# Substitutions in an antibody Fv against a DUF1876 protein

The target is a DUF1876 domain-containing protein from Actinomycetes.

Target sequence: MSSHEKKWSVDIVIDEHDSEEGGSRTRAEARLRTQDTTSLVGVGMARRNPHDTEIPEIGDELATARALADLAHQLIETTVADLEAATRKTVHLDA

Starting Fv, numbered sequentially along each chain: VH: QVQLQESGAELVRPGASVKLSCKASGYTSTYYIFNWVKQRPGQGLEWIGNIFHDDGDTNYNQKFKDKATLTVDKSSNTAYIQLSSPTSEDSAVYYCTRESGSYDYWGQGTTLTVSA VL: DIQLTQSPALMSASPGEKVTMTCSASSSVRDVYWYQQKPRSSPKPWIYLTSNLASGVPARFSGSGSGTSYSLTISSMEAEDAATYYCQQSSFDSVTFGGGTKLELK

Predicted structure:
């Protein structure tokens, strides 16, 4: 038997938006690329309350972390769906 | 998989407020967005607005700001749209969707008929 | 707000013909999404992020484009492809649909 390497990548796309009340929202996409195409995209959000002046600009980090968690979940759900199609049985996998 | 189950068809009189629901089930992340989309018979798709599941924050298409009110019950994973003062122009199928970074999950649609 | 204009509004194709329809944005967008809708059914995700086929979509479909100009192509028309196709762009605070292209079997 032989082993070989596969390479996957995740691109993070971040958008920020200020609301009318002076708060802000950050949306991050974690775009999984396999075989040079985007296959799955996780999404994460972070919000800064307009009345909270002590919140640092960590919205990018939090939104990104949540996007990566969502992507991980989607990978598990894709695996569950593939296993159920192949076995015709209900499957549960933990993240 | 994520599944969206919308409430059943509604027949209402003009002016009678109506509230439609959309329950998400299956494994979902804590941080996601519900959208509502309107389609009149033989017409295209119109975005009404969205609501963030986690804190209930909303964005509206300006056309619908005075017509629709979006709410969410976080504990039941259920989004709601309330239509004020319905008229015949509000007779349509209302879809809920749950945003995914790839493609959205769609409910089956709820038909609203506003009687003449 | 970004407006999406789909062309043509209505078209016909015979089995085996190549079909191309377009979606034009009033200003640059990052990606376009495509939906297929048949009568009395909800729209179905068809193409996401401009060029990726949704699960179960036949390989004869493709999507392309960038900036303000996007297209959906069917390499060889089949009877089951007769439907209305909608393009969409979105941000987390605004979503826009095109007016649709109705594709009929000739």
């Amino acid at each position: 038997m032989s082993s070989h390497e596969k390479k996957w990548s995740v691109d993070i796309v971040i958008d920020e938006h200020d609301s009318e009340e002076g708060g802000s929202r950050t949306r991050a996409e974690a775009r999984l690329r396999t075989q040079d195409t985007t296959s799955l995209v996780g999404v994460g959000m972070a919000r800064r309350n307009p009345h909270d002046t002590e919140i640092p600009e960590i919205g990018d980090e939090l939104a990104t972390a949540r996007a990566l968690a969502d992507l991980a979940h989607q990978l598990i759900e894709t695996t569950v769906a593939d296993l159920e199609a192949a076995t015709r049985k209900t499957v549960h996998l933990d993240a | 998989q994520v599944q969206l189950q919308e409430s059943g068809a509604e027949l209402v009189r003009p002016g009678a407020s109506v509230k439609l629901s959309c329950k998400a089930s299956g494994y979902t992340s804590t941080y996601y967005i519900f959208n509502w989309v309107k389609q009149r018979p033989g017409q295209g798709l119109e975005w009404i607005g969205n609501i963030f599941h986690d804190d209930g924050d909303t964005n509206y298409n300006q056309k619908f700001k005075d017509k629709a009110t979006l709410t969410v019950d976080k504990s039941s994973n259920t989004a709601y749209i309330q239509l004020s003062s319905p008229t015949s122009e509000d007779s349509a199928v209302y879809y809920c969707t749950r945003e995914s970074g790839s493609y959205d999950y769609w409910g089956q649609g709820t038909t609203l008929t506003v009687s003449a | 707000d970004i407006q999406l204009t789909q062309s043509p509004a209505l078209m016909s194709a015979s089995p085996g013909e190549k079909v191309t329809m377009t979606c034009s944005a009033s200003s640059s967008v990052r990606d376009v999404y495509w939906y297929q809708q048949k009568p009395r059914s909800s729209p179905k995700p068809w193409i996401y992020l401009t060029s990726n086929l949704a699960s179960g979509v036949p390989a004869r479909f493709s999507g392309s484009g960038s900036g303000t100009s996007y297209s959906l192509t069917i390499s060889s028309m089949e009877a089951e492809d007769a439907a209305t196709y909608y393009c969409q762009q979105s941000s987390f605070d605004s979503v826009t649909f095109g007016g649709g292209t109705k594709l009929e079997l000739k």

All structures and outcomes here are computed predictions, with nothing measured in a lab.

## Heavy T28I/Y31S

What does heavy T28I/Y31S do in CDR-H1?

Prediction: Binding is expected to stay about the same, so the starting Fv remains the working design. Heavy Y31 packs against and hydrogen-bonds to target R66, whereas serine only grazes target R25 and M45. Heavy S102 also loses its hydrogen bond to the target V41 backbone. Heavy position 28 makes no steady contact either way.

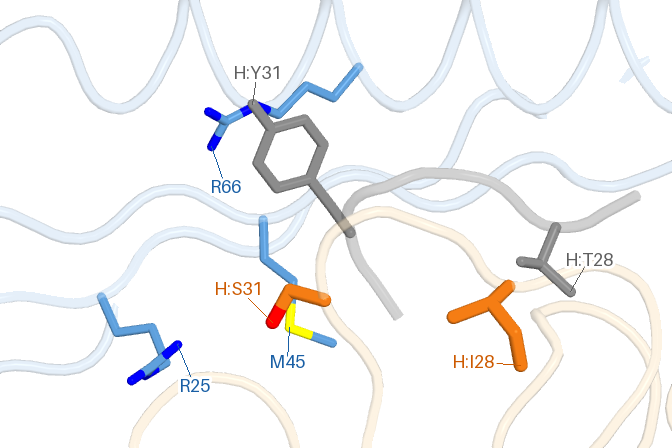
Heavy T28I/Y31S with target R25, M45 and R66, showing old side chains in gray, new ones in orange and target residues in blue. Here and below, any dashes link polar atoms that lie close in one sampled model; the discussion ignores those that don't recur across predictions.

## Light F92D

How does light F92D fare in CDR-L3?

Prediction: Modelled binding is similar, and the mutant is set aside. The ring lies against target H17, R25 and R27, while aspartate hydrogen-bonds to H17 but approaches negatively charged target D15. The pose shifts, and new heavy-chain salt bridges to target R66 and E77 may offset lost packing.

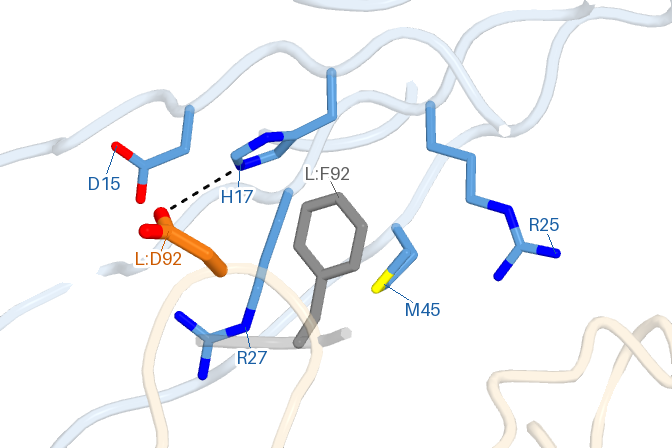
Light F92D with target D15, H17, R25, R27 and M45.

## Light Y48F

Does removing a framework hydroxyl with light Y48F matter?

Prediction: Little change in binding is expected, and tyrosine stays. A hydrogen bond to the target S39 backbone gives way to packing against target T38 and V41, apparently an even trade.

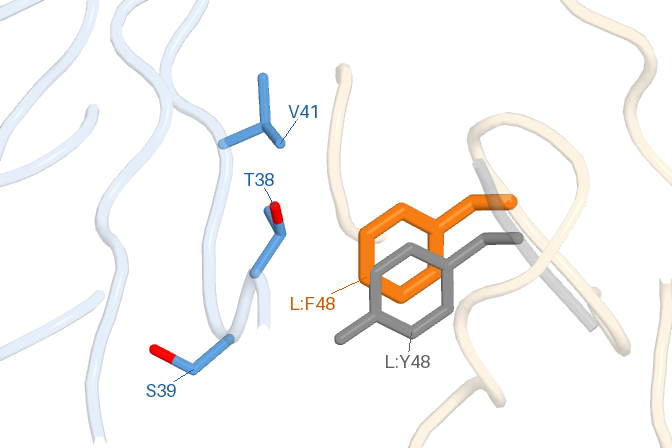
Light Y48F with target T38, S39 and V41.

## Heavy S102D

What happens when heavy S102D adds a charge to CDR-H3?

Prediction: This substitution is predicted to impair binding and is dropped. Serine hydrogen-bonds to the target V41 backbone, while aspartate finds no lasting contact. Heavy T28I/Y31S loses that bond without penalty, so the added charge or size probably contributes.

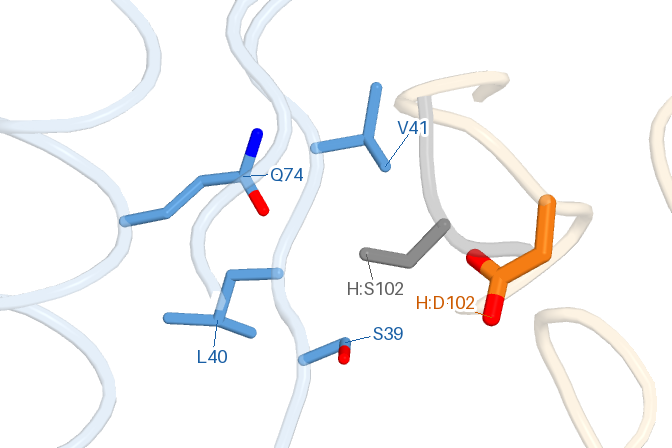
Heavy S102D with target S39, L40, V41 and Q74.

## Light N52P

What follows from light N52P in CDR-L2?

Prediction: Computed binding holds level, and asparagine is retained. It only brushes target T37 and T38 in this pose, so little seems lost when proline makes no steady contact.

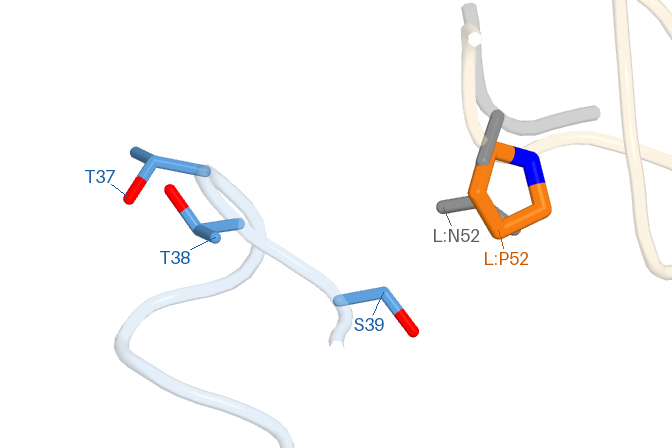
Light N52P with target T37, T38 and S39.

## Heavy D55I/S102V

How does heavy D55I/S102V, in CDR-H2 and CDR-H3, compare?

Prediction: The pair is predicted to impair binding and is not kept. Heavy D55 rests against target R47, which isoleucine hardly reaches. Valine, lacking a hydroxyl, exchanges serine's hydrogen bond to target V41 for packing against target L40. Either substitution could be responsible.

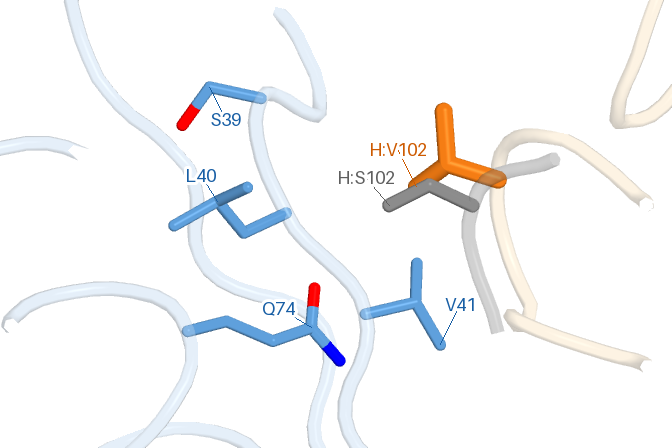
Heavy S102V with target S39, L40, V41 and Q74.

## Heavy I33V/G101Q

What is the effect of heavy I33V/G101Q in CDR-H1 and CDR-H3?

Prediction: Impaired binding is predicted, so the working design stands. The shorter valine loses isoleucine's contact with target M45. Glutamine packs against target V41 and V43, which glycine only skims, and the pose shifts. Its bulk may displace the loop, though the two effects cannot be separated.

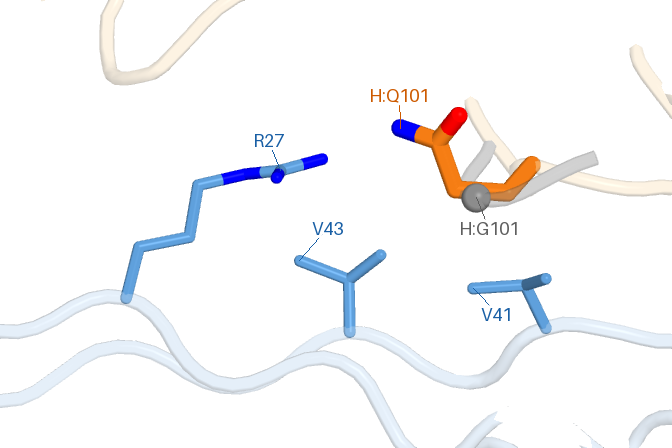
Heavy G101Q with target R27, V41 and V43.

## Heavy D104F

What comes of exchanging an acid for a ring in CDR-H3 with heavy D104F?

Prediction: The mutant is predicted to improve binding and becomes the working design. Neither side chain steadily touches the target, suggesting an indirect effect. The pose shifts, and heavy S102 gains packing against target L40, a backbone-to-backbone hydrogen bond with target V41 and a hydrogen bond to target Q74. This closer fit may outweigh losses that include the salt bridge from heavy E99 to target R27.

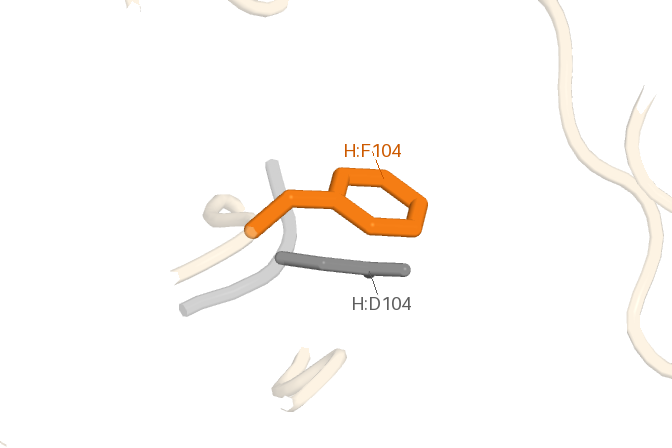
Heavy D104F, with no target residue near enough to draw.

## Light N52Q

Does lengthening a CDR-L2 amide with light N52Q change anything?

Prediction: It is predicted to impair binding and is discarded. In the working design's new pose, light N52 hydrogen-bonds to the target T38 backbone. Glutamine merely grazes that residue, and the pose moves again. Asparagine's length seems to matter now, whereas the earlier proline had no such bond to break.

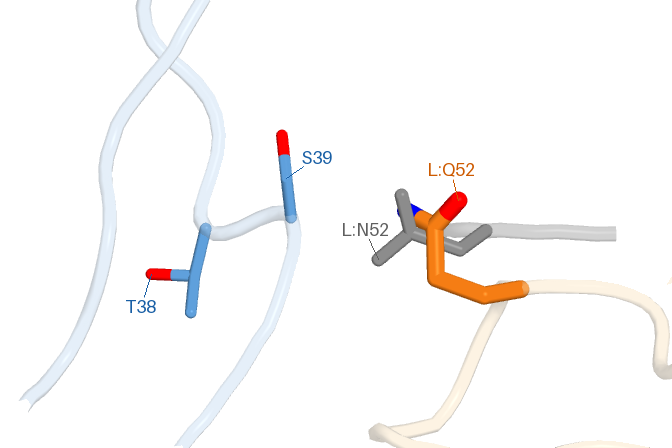
Light N52Q with target T38 and S39.

## Heavy F52W

What does the larger ring of heavy F52W do in CDR-H2?

Prediction: Binding is modelled as roughly unchanged, and phenylalanine stays. Packing moves from target R25 and M45 to target V43, G44 and M45, while heavy D55 loses its salt bridge to target R25. Either aromatic ring appears to suit this strand surface.

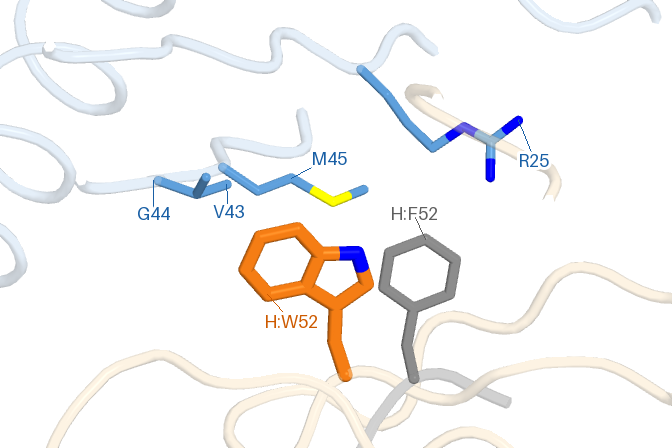
Heavy F52W with target R25, V43, G44 and M45.

## Heavy G101D

How does the design respond to heavy G101D in CDR-H3?

Prediction: This substitution is predicted to impair binding severely, so glycine remains. Both residues only brush target V41 and Q74, but with aspartate, neighboring heavy S102 loses its packing against target L40 and its backbone-to-backbone bond with target V41. Together with the glutamine mutant, this suggests that the loop needs glycine's small size or flexibility.

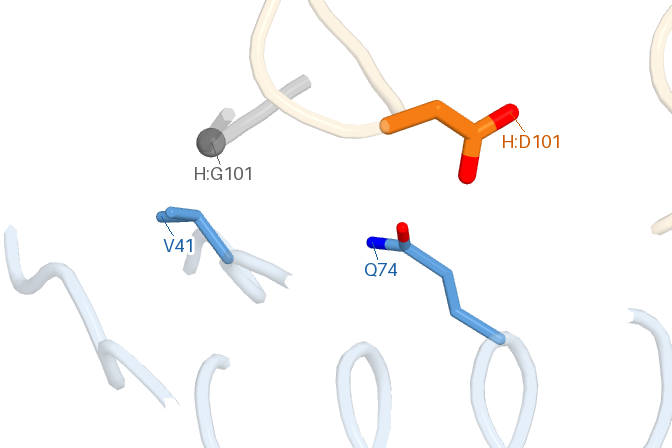
Heavy G101D with target V41 and Q74, the old binder overlaid on the new pose.

## Heavy S102M

Where does heavy S102M, in CDR-H3, leave the design?

Prediction: Methionine is predicted to impair binding and is not adopted. It packs against target V41 but gives up serine's hydrogen bonds to target V41 and Q74 and its contact with target L40. A preference for a small hydroxyl side chain would also fit the aspartate and valine results.

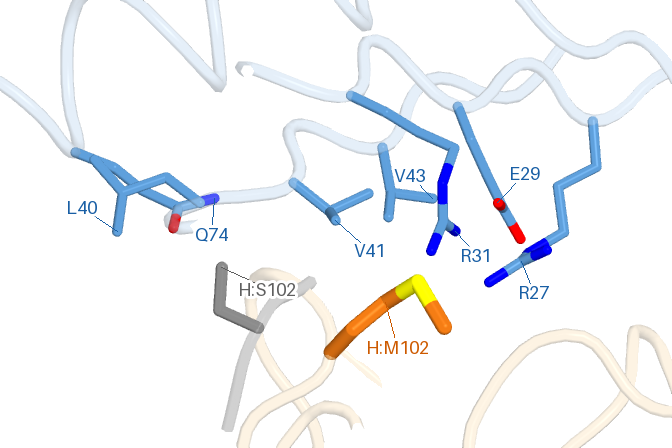
Heavy S102M with target residues including L40, V41, V43 and Q74.

## Heavy Y32D/light D93V

What results from heavy Y32D/light D93V in CDR-H1 and CDR-L3?

Prediction: Together they are predicted to improve binding, and both join heavy D104F in the working design. Before and after, heavy position 32 has no steady contact and light position 93 only grazes target H17. Heavy Y31 gains packing against target G44, but light F92 loses some packing and heavy S102 loses its backbone-to-backbone bond. The contacts do not explain the gain, and neither substitution can be credited alone.

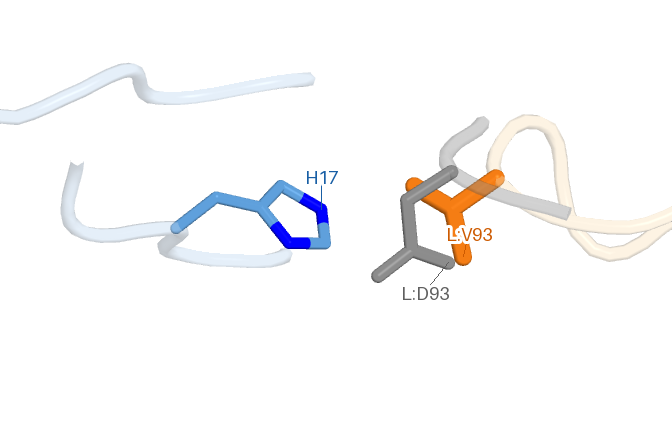
Light D93V with target H17.

## Heavy S100Y/light V93P

What does heavy S100Y/light V93P do in CDR-H3 and CDR-L3?

Prediction: The combination is predicted to impair binding and is left behind. Serine lightly touches target Q74, and tyrosine reaches target D70, H73 and E77 just as loosely. Proline packs against target H17 more than valine does, while heavy Y31 loses target G44. No single cause stands out.

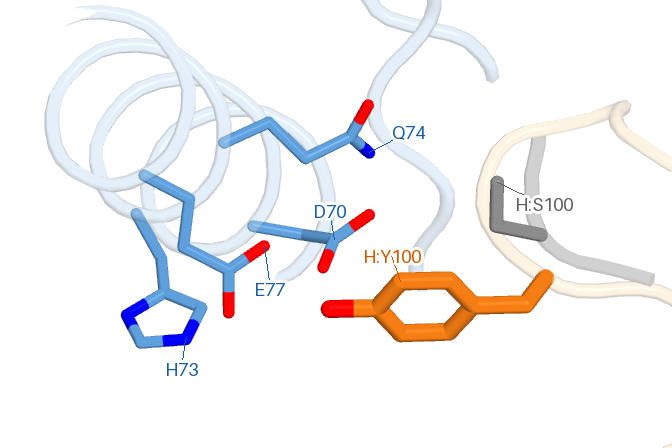
Heavy S100Y with target D70, H73, Q74 and E77.

## Heavy Y31S/D57E

How does heavy Y31S/D57E fare in CDR-H1 and CDR-H2?

Prediction: Binding is predicted to be impaired, and the working design is unchanged. Heavy Y31 spans target V43, G44, M45 and R66. Serine hydrogen-bonds to the M45 backbone but lets go of V43 and R66. Either acid at heavy position 57 forms a salt bridge with target R25, so the cost may lie in the missing ring, glutamate's extra length or both.

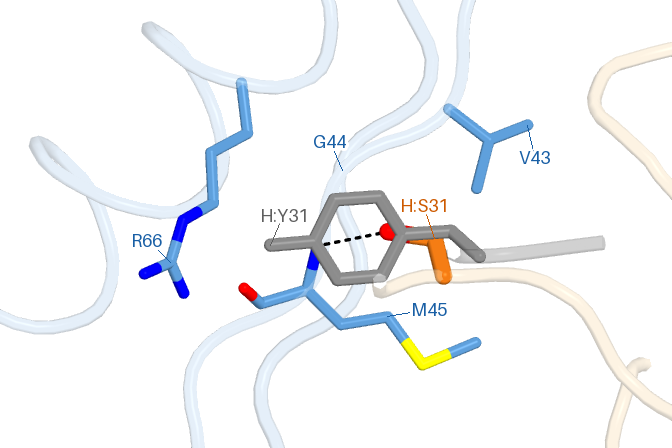
Heavy Y31S with target V43, G44, M45 and R66.

## Heavy Y31S/light S91L

What happens with heavy Y31S/light S91L in CDR-H1 and CDR-L3?

Prediction: No clear difference in binding is predicted, and neither substitution is kept. Heavy S31 retains only the packing against target V43, and light position 91 has no steady contact in either form. A new salt bridge from heavy D54 to target R25 might compensate, although it also appears in heavy Y31S/D57E.

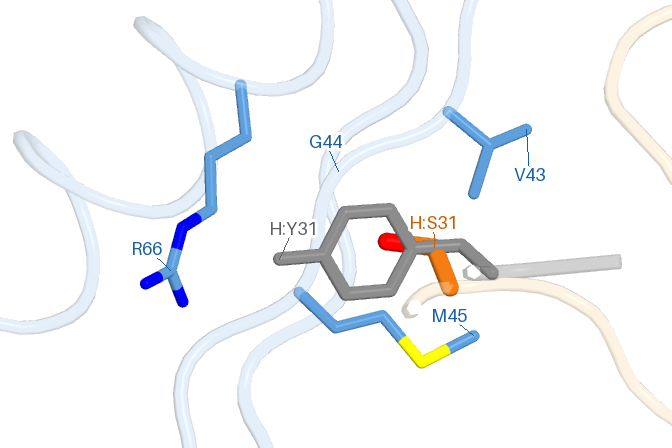
Heavy Y31S with target V43, G44, M45 and R66.

## Heavy Y32D/D104F with light D93V

The best design overall carries these three substitutions. It is predicted to bind far better than the starting Fv, with moderate confidence in the modelled interface.

Final sequence: VH: QVQLQESGAELVRPGASVKLSCKASGYTSTYDIFNWVKQRPGQGLEWIGNIFHDDGDTNYNQKFKDKATLTVDKSSNTAYIQLSSPTSEDSAVYYCTRESGSYFYWGQGTTLTVSA VL: DIQLTQSPALMSASPGEKVTMTCSASSSVRDVYWYQQKPRSSPKPWIYLTSNLASGVPARFSGSGSGTSYSLTISSMEAEDAATYYCQQSSFVSVTFGGGTKLELK

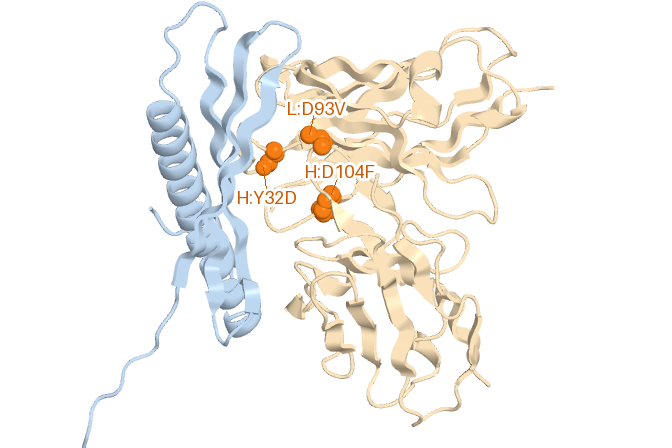
The final complex, with the target pale blue, the binder pale orange and side chains that differ from the start as orange spheres.

## What this target wants from a binder

The predictions favor small residues where CDR-H3 meets target L40, V41 and Q74: glycine at heavy 101 and a hydrogen-bonding serine at heavy 102. They also favor asparagine over glutamine at light 52, beside the target T38 backbone.

Aromatic heavy Y31 and F52 cover the surface around target M45, although serine at heavy 31 is sometimes tolerated and tryptophan at heavy 52 is neutral. Nonpolar light L49 lies against target L40 and V41. Complementary charges complete the modelled interface: heavy D55 and D57 meet target R25, light D31 meets target R31, and light R30 meets target D15 and E29.

The favored substitutions, heavy D104F and the heavy Y32D/light D93V pair, make little direct contact, so positions beside the interface deserve attention. The predictions argue against acidic or bulkier residues at heavy 101 and 102, and against trading the hydrogen bonds of heavy S102 for hydrophobic packing.